The starting design was an antibody Fv set against a YdhG-like domain-containing protein from unclassified Candidatus Dadabacteria, possibly just one domain of it. All structures here were computed, and every statement about binding came from a prediction of the interface, not a measurement.

Target: MTIDEYMAKVPAGRRGRVEEIMGRTRSWFPDARITIRYRIPTFVIGRNWVSVANQKGYVSVYTCSQEHIAPYIEKHPGIKHGTGCLNFRDRDEIDFGDLMEVVSRALTMKKA

Starting design: VH: QVQLQESGPGLVKPSETLSLTCTVSGYSMSSFYVENWIRQPFGKGLEWMGYILHNGNTLFNPSLKNRVTISRDTSKNQFSLKLSSVTAADTAVYYCARVEGMPGPPYWGQGTTVTVSS VL: DIQMTQSPSSLSASVGDRVTITCRASQDTEEFGNWYQQKPGKAPKLLIYYDDELQSGVPSRFSGSGSGTDYTFTISSLQPEDIATYFCQQDGSDSITFGGGTKLEIK

Here is the predicted structure of the unmutated complex.
């Protein structure tokens, strides 16, 4: 599966949001490798990763650790999240300044 | 860290459905994880059967066609395998395995032997 | 649809020998390879992940290397307890693929 094949399957109403998150991530970290892992777009630097996925009810940004998302959820307590992931519903605004911090931690912090 | 344990019948009759459950215990470090079923006929190599992601999305080995179903019961921390229309060729050791992250080292269960015989 | 061709299928070597096992993927996926040791009646034990990273508790005589389509697993000095079957695995995006295995014996 390629990135273009993945994006073609994203519902039209969600596609712009997924594209914007991926485009900004590419701009912030131009040296990150972009691939598909488990049918999900994934950015990789060495052993570090961050993924962006369309879900039934939201767009998710996945990381491997709660530590990566903590600054975002502290500033945005209404955003749905799981352990190490942010879940943006259609009505949620995305603060890309604060998201940059999440992505930076996911792609550059050493794992414990 | 997580631990995995397979359970289910060791003997299944031909043409019936093989059904196994993997119980996951311990602490998960990530909301993203991949839970797999893998089998190994005696003296043979490992064959991946399919996975289920944390969000319920599945992917199955095409060589098993439409015979494989994988599901999860989140309330019990379990995920399950069903393999329909079994024959003697489905006799194998069955393993469950879980990966946390992309990538990450996999955690394996101990395996359970399923024999397909009359 | 990626295939992993593992070579050799069996190998006999003396204690102290350097042992090399290879896997070739049918396509360059730029994914990481893993290496497992399996003893009879036991689940596969992970030795190497991310192409070259030793799993905790694995002796340093085991190593991995490779990229693209070619992956190599090496035992620098074979020990009697290393008798096992070894498998490569590609950490796949559309499927998980294992090599056919290499049965290693002491001669």
């Amino acid at each position: 599966m390629t990135i273009d094949e993945y994006m073609a399957k994203v519902p039209a109403g969600r596609r712009g949001r997924v594209e914007e998150i991926m485009g900004r991530t590419r701009s912030w970290f131009p040296d990150a490798r972009i691939t598909i892992r488990y049918r999900i777009p994934t950015f990789v630097i060495g052993r570090n990763w961050v993924s962006v996925a369309n879900q039934k009810g939201y767009v998710s940004v996945y990381t491997c650790s709660q530590e990566h998302i903590a600054p975002y959820i502290e500033k945005h307590p209404g955003i749905k999240h799981g352990t190490g992931c942010l879940n943006f519903r259609d009505r949620d605004e995305i603060d890309f300044g604060d998201l940059m911090e999440v992505v930076s931690r996911a792609l550059t912090m050493k794992k414990a | 860290q997580v631990q995995l344990q397979e359970s289910g019948p060791g003997l299944v009759k031909p043409s019936e459905t093989l059904s196994l459950t993997c119980t996951v215990s311990g602490y998960s470090m990530s909301s993203f994880y991949v839970e797999n079923w893998i089998r190994q006929p005696f003296g043979k190599g490992l064959e991946w059967m399919g996975y289920i992601l944390h969000n319920g999305n599945t992917l199955f080995n095409p060589s098993l066609k439409n015979r494989v179903t994988i599901s999860r019961d989140t309330s019990k921390n379990q995920f399950s395998l069903k393999l329909s229309s079994v024959t003697a060729a489905d006799t194998a050791v069955y393993y469950c395995a879980r990966v946390e992250g992309m990538p990450g080292p996999p955690y394996w269960g101990q395996g359970t032997t399923v024999t397909v015989s009359s | 649809d990626i295939q992993m061709t593992q070579s050799p299928s069996s190998l006999s070597a003396s204690v102290g020998d350097r042992v090399t096992i290879t896997c070739r993927a049918s396509q360059d996926t730029e994914e990481f390879g893993n290496w497992y040791q399996q003893k009879p009646g036991k689940a596969p034990k992970l030795l190497i992940y991310y192409d070259d990273e030793l799993q905790s508790g694995v002796p340093s005589r085991f190593s991995g290397s490779g990229s693209g389509t070619d992956y190599t697993f090496t035992i620098s000095s074979l020990q009697p307890e290393d008798i096992a079957t070894y498998f490569c695995q590609q950490d796949g995006s559309d499927s998980i693929t294992f090599g056919g295995g290499t049965k290693l014996e002491i001669k």

Numbering runs sequentially along each chain; binder residues are marked heavy or light.

Heavy F32, V34, Y51 and L53 surrounded target Y38, while heavy M102 reached from CDR-H3 onto the strands bearing target R37, I40, T42, W49 and S51. Heavy S31 hydrogen-bonded to the loop at target T83. Light D52 and E53 formed salt bridges with target R47, and light D94 with target R39. This was the first baseline.

For the variant with heavy S31Y, heavy L53R and light F32E, the interface was predicted to bind far worse. It could not be placed reliably, so its contacts were unknown. Tyrosine may have crowded the target T83 loop, and arginine put a charge where leucine had met target Y38.

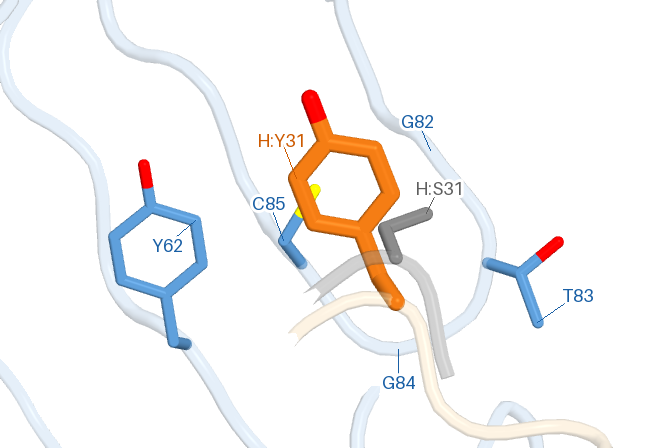
Heavy S31Y near target Y62 and G82 to C85, with the old side chain gray, the new one orange and target residues blue. In every panel, a dashed line is a polar contact in that particular model; the text counts only contacts that most of the models share.

The bottom line on heavy S30W, heavy N55S and light Y50D was poorer predicted binding. The original residues had touched target C64, Q55 and R47, respectively. With no dependable model of the new complex, the cause remained open.

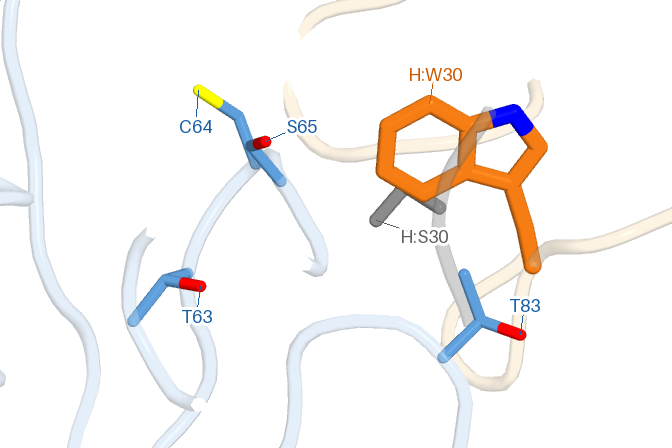
Heavy S30W beside target T63, C64, S65 and T83.

With heavy F32Y, heavy L59F and light E30G, the binder was expected to bind more weakly than the baseline. Heavy Y32 kept target I40 and Y62 but lost Y38, while heavy F59 still lay against target R39. Light G30 gave up a faint contact with target R33. The salt bridges to target R47 also disappeared, which may have outweighed new light-chain contacts.

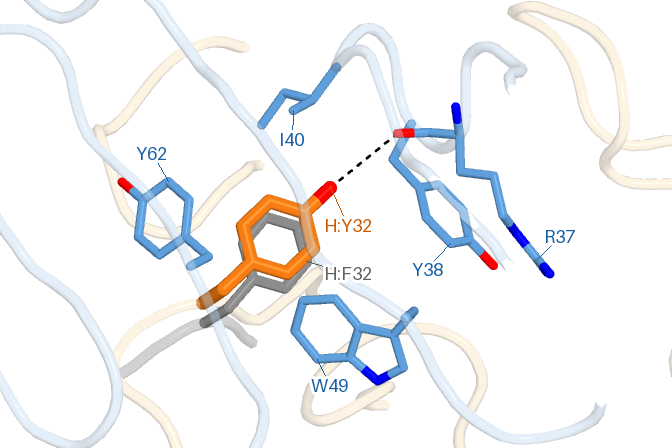
Heavy F32Y among target R37, Y38, I40, W49 and Y62.

After heavy L59V and light S93D, the binder was predicted to bind about as before. Valine preserved the contact with target R39. Light D93 traded contact with target I36 and a backbone hydrogen bond with R39 for a bond to the backbone of target M1, apparently an even exchange. The baseline stayed.

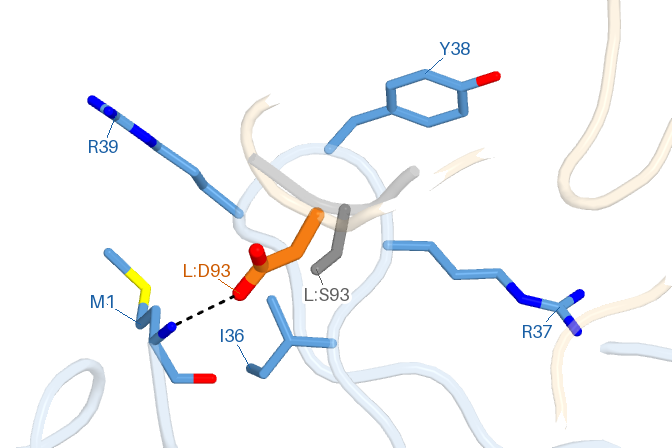
Light S93D with target M1 and I36 to R39.

Against the baseline, the variant with heavy S31D and light E31D won on predicted affinity. Serine had hydrogen-bonded only to target T83, whereas heavy D31 bonded to the backbone of T83, G84 and C85. A carboxylate can accept hydrogen bonds from successive backbone amides, which probably suited this loop. Light D31 made no lasting contact, so the heavy substitution was the likelier contributor, though it was not tested alone. Both entered the baseline.

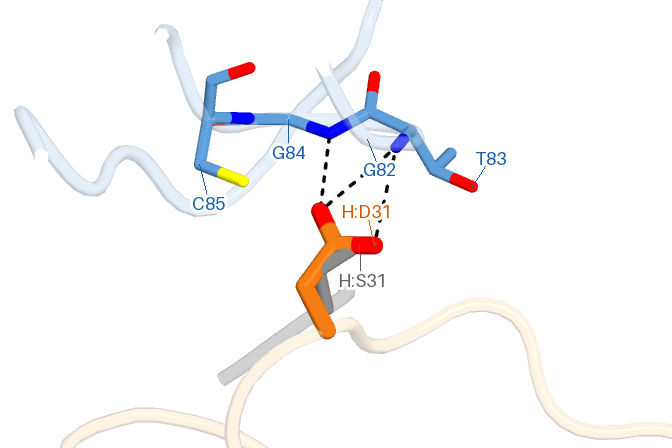
Heavy S31D at the target loop from G82 to C85.

For heavy D31T, heavy N57L and light D52Q, the modelled interface bound far worse. Threonine held target T83 but let go of G84 and C85, and neutral light Q52 lost the salt bridge to target R47. Heavy position 57 made no consistent contact either way, so the two lost carboxylates seemed the likelier cause.

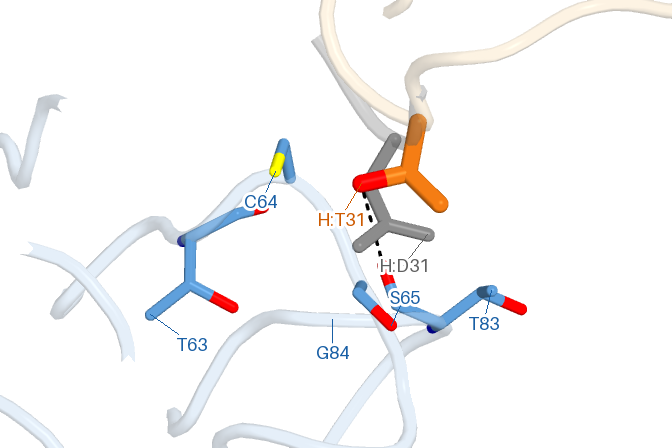
Heavy D31T near target T63, T83 and G84, with the old binder laid onto the new pose.

Heavy L53F, heavy L59Y and light Y50L together gave much poorer predicted binding. Heavy F53 added target I40 to its contact with Y38, and heavy Y59 stayed on target R39. Light L50, however, lost the tyrosine's hold on target R47 and only brushed neighboring residues. Salt bridges to target R47 and R33 vanished too, suggesting that the light chain had loosened.

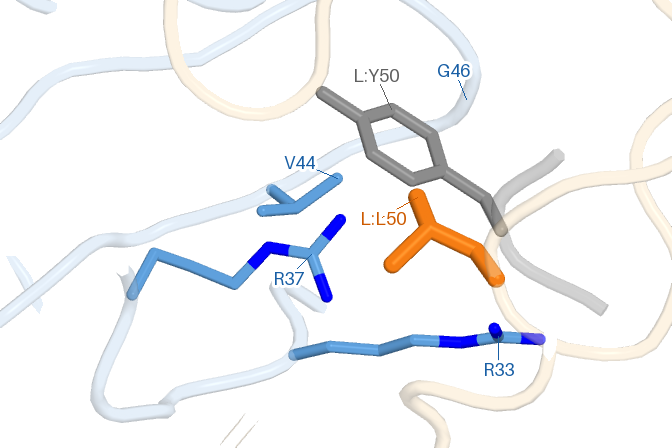
Light Y50L near target R33, R37, V44 and G46, with the old binder laid onto the new pose.

Carrying heavy V34T, L53F and M102L, the next variant was computed to bind more strongly than the baseline. Heavy T34 stayed against target Y38, and heavy F53 spanned target Y38, I40 and Y62, its ring plausibly covering this hydrophobic patch better than leucine. Heavy L102 kept target R37, Y38 and W49 but lost I40 and a backbone bond to R37. Heavy N57 gained a hydrogen bond to the target Y38 backbone. All three substitutions were carried forward. L53F had now appeared in both a loss and a gain, showing how much accompanying substitutions can matter.

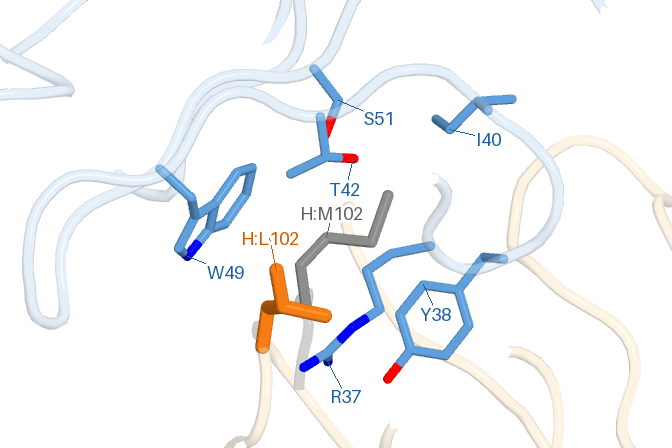
Heavy M102L among target R37, Y38, I40, T42, W49 and S51.

After heavy F53V, light F32W and light S93W, the binder was expected to bind far more loosely. No trustworthy arrangement emerged. Valine was probably too short to span target Y38, I40 and Y62, and the tryptophans added bulk where there had been little or no contact.

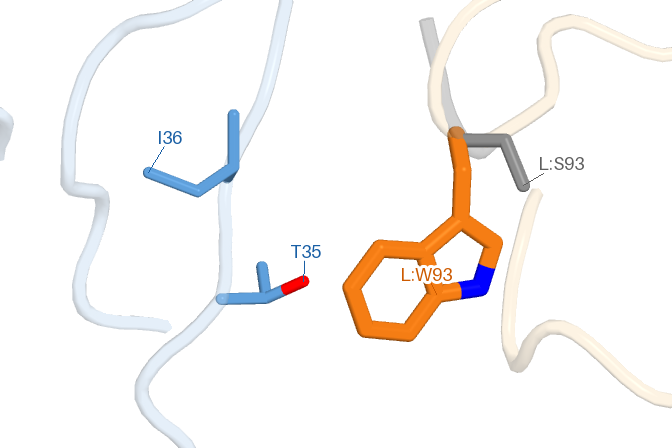
Light S93W near target T35 and I36.

The variant with heavy N57S and light E30G lost to the baseline on predicted affinity. The shorter serine no longer reached the target Y38 backbone, and glycine removed a salt bridge to target R33. New hydrogen bonds from light T29 and D91 apparently did not compensate.

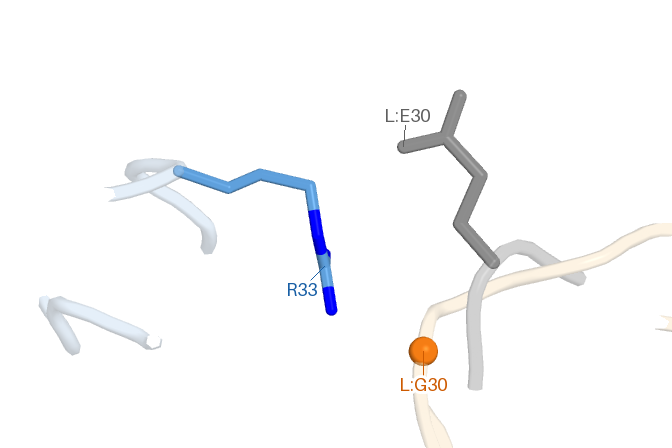
Light E30G beside target R33.

With heavy D31Y and light F32D, the interface was predicted to bind far worse. Tyrosine rested against target G82 and C85 but lacked the aspartate's backbone hydrogen bonds, suggesting that bulk could not replace them. Light position 32 stayed off the target, while heavy N57 and T58 lost their bonds to target Y38 and R39.

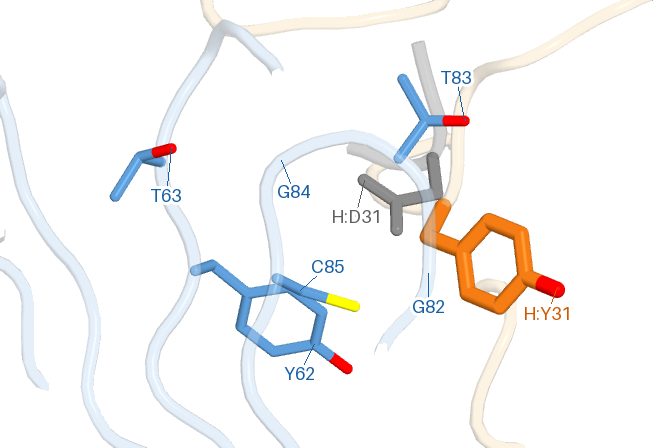
Heavy D31Y with target Y62, T63 and G82 to C85.

The verdict on heavy N55L and light D94G was much poorer predicted binding. The complex was too uncertain to read, but neither new residue could make the old side-chain hydrogen bonds, from heavy N55 to target Q55 and from light D94 to the target Y38 backbone.

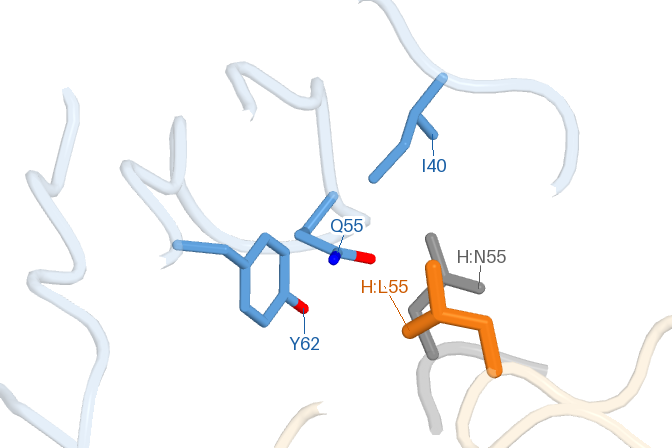
Heavy N55L near target I40, Q55 and Y62.

With heavy N57S, heavy L102Q and light F32Y, the binder was computed to bind far more weakly. Heavy S57 again missed target Y38, and heavy T58 lost its bond to target R39. Yet heavy Q102 kept leucine's contacts and added a backbone bond to target W49, while light Y32 bonded to the target G46 backbone. The contacts did not explain so large a drop, though a polar amide between aromatic rings may have been costly.

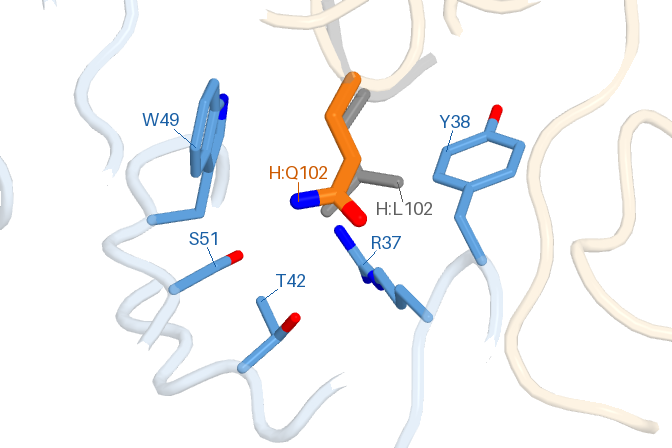
Heavy L102Q among target R37, Y38, T42, W49 and S51.

After heavy M29S, H54V and L59D, the binder was predicted to bind tighter. Heavy L59 had drifted out of contact, and aspartate there formed a salt bridge with target R39, a plausible source of the gain. Heavy V54 still lay against target Y62, without histidine's hydrogen bond, and heavy position 29 only grazed target T83 as before. Heavy D31 also regained a bond to the target C85 backbone, lost in the previous baseline. All three substitutions joined the baseline.

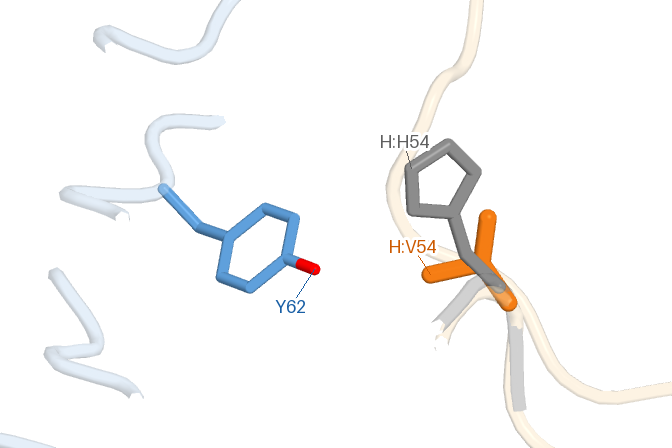
Heavy H54V beside target Y62.

Against that baseline, heavy D31Q, heavy D59E and light D94W lost on predicted affinity. Heavy E59 preserved the salt bridge to target R39. Heavy Q31, longer and neutral, bonded only to target T83, and light W94 gave up both a salt bridge to target R37 and a bond to the Y38 backbone. Those two aspartates were probably what the variant missed.

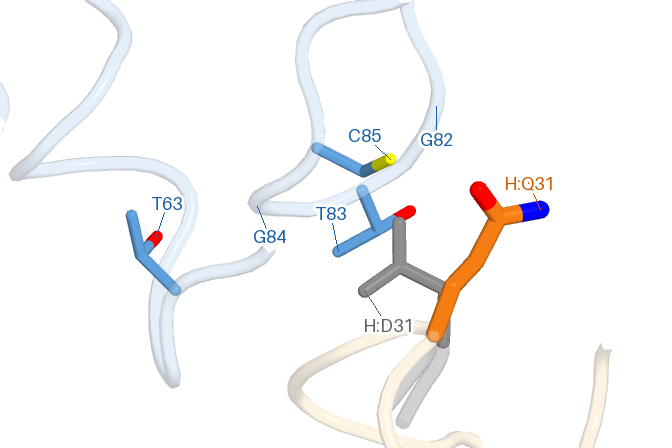
Heavy D31Q with target T63 and G82 to C85.

For heavy S29L, Y51L and F53L, the interface was expected to bind far worse. The model settled on no reliable placement. Heavy position 29 had been marginal, so removing two aromatic rings from around target Y38 was the more plausible cause.

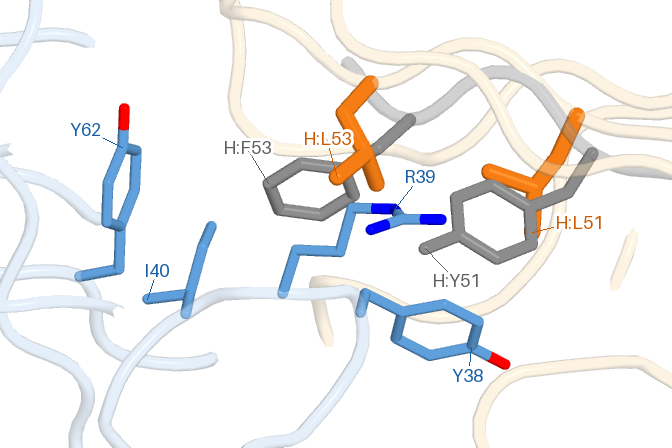
Heavy F53L and Y51L near target Y38, R39, I40 and Y62.

Heavy Y51M with light T29E came out with much poorer predicted binding, again without a credible complex. Light T29 had only skimmed target R33. Like leucine before it, methionine may have been a poor stand-in for the heavy Y51 ring against target Y38.

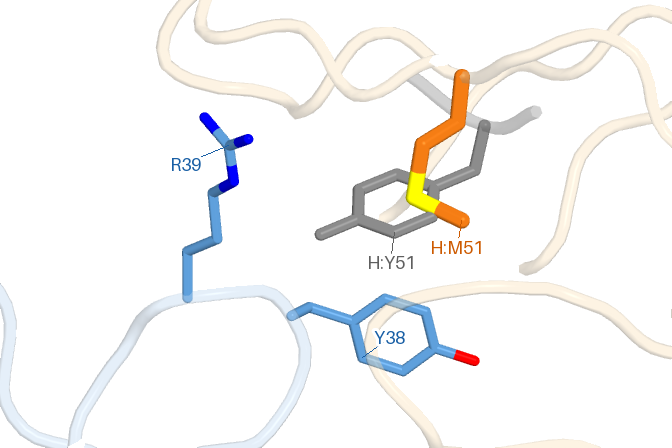
Heavy Y51M beside target Y38 and R39.

With heavy V54S, heavy N57S and light G92E, the binder was predicted to bind more weakly than the baseline. Heavy S54 scarcely reached target Y62, and heavy S57 lost the bond to the target Y38 backbone and the contact with R39. Light E92 found no partner, although glycine had been near target R37. Both serines seemed too small for their sites.

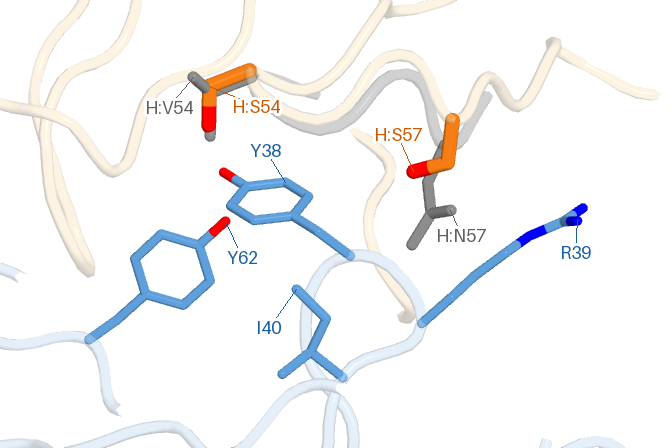
Heavy N57S and V54S near target Y38, R39, I40 and Y62.

The best design overall carried heavy M29S, S31D, V34T, L53F, H54V, L59D and M102L, plus light E31D. It was predicted to bind far better than the start, with a confidently modelled interface.

Final design: VH: QVQLQESGPGLVKPSETLSLTCTVSGYSSSDFYTENWIRQPFGKGLEWMGYIFVNGNTDFNPSLKNRVTISRDTSKNQFSLKLSSVTAADTAVYYCARVEGLPGPPYWGQGTTVTVSS VL: DIQMTQSPSSLSASVGDRVTITCRASQDTEDFGNWYQQKPGKAPKLLIYYDDELQSGVPSRFSGSGSGTDYTFTISSLQPEDIATYFCQQDGSDSITFGGGTKLEIK

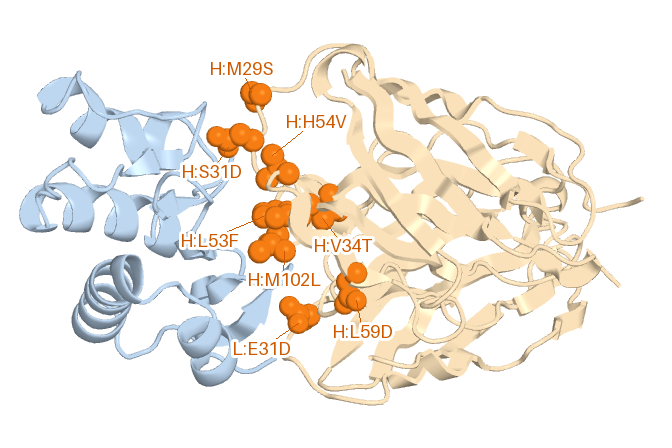
The whole final complex, with the target pale blue, the binder pale orange and side chains that differ from the start as orange spheres.

For this target, the predictions favored a largely aromatic core around target Y38, I40, W49 and Y62, built from heavy F32, Y51 and F53, with heavy T34, V54 and L102 filling in. They favored aspartate at heavy 31 for the backbone of target T83 to C85, and asparagines at heavy 55 and 57 for target Q55 and the Y38 backbone. Around the rim, they favored acids facing the target's arginines: heavy D59 for R39, light D94 for R37, light D31 for R33 and light E53 for R47, which light F32 and Y50 also covered.

Because substitutions always came in groups, each preference remained an inference. The predictions argued against bulky or neutral replacements for heavy D31, removing the rings at heavy 51 and 53, shortening heavy N57, replacing light F32 or Y50, and stripping the acids that paired with the target's arginines.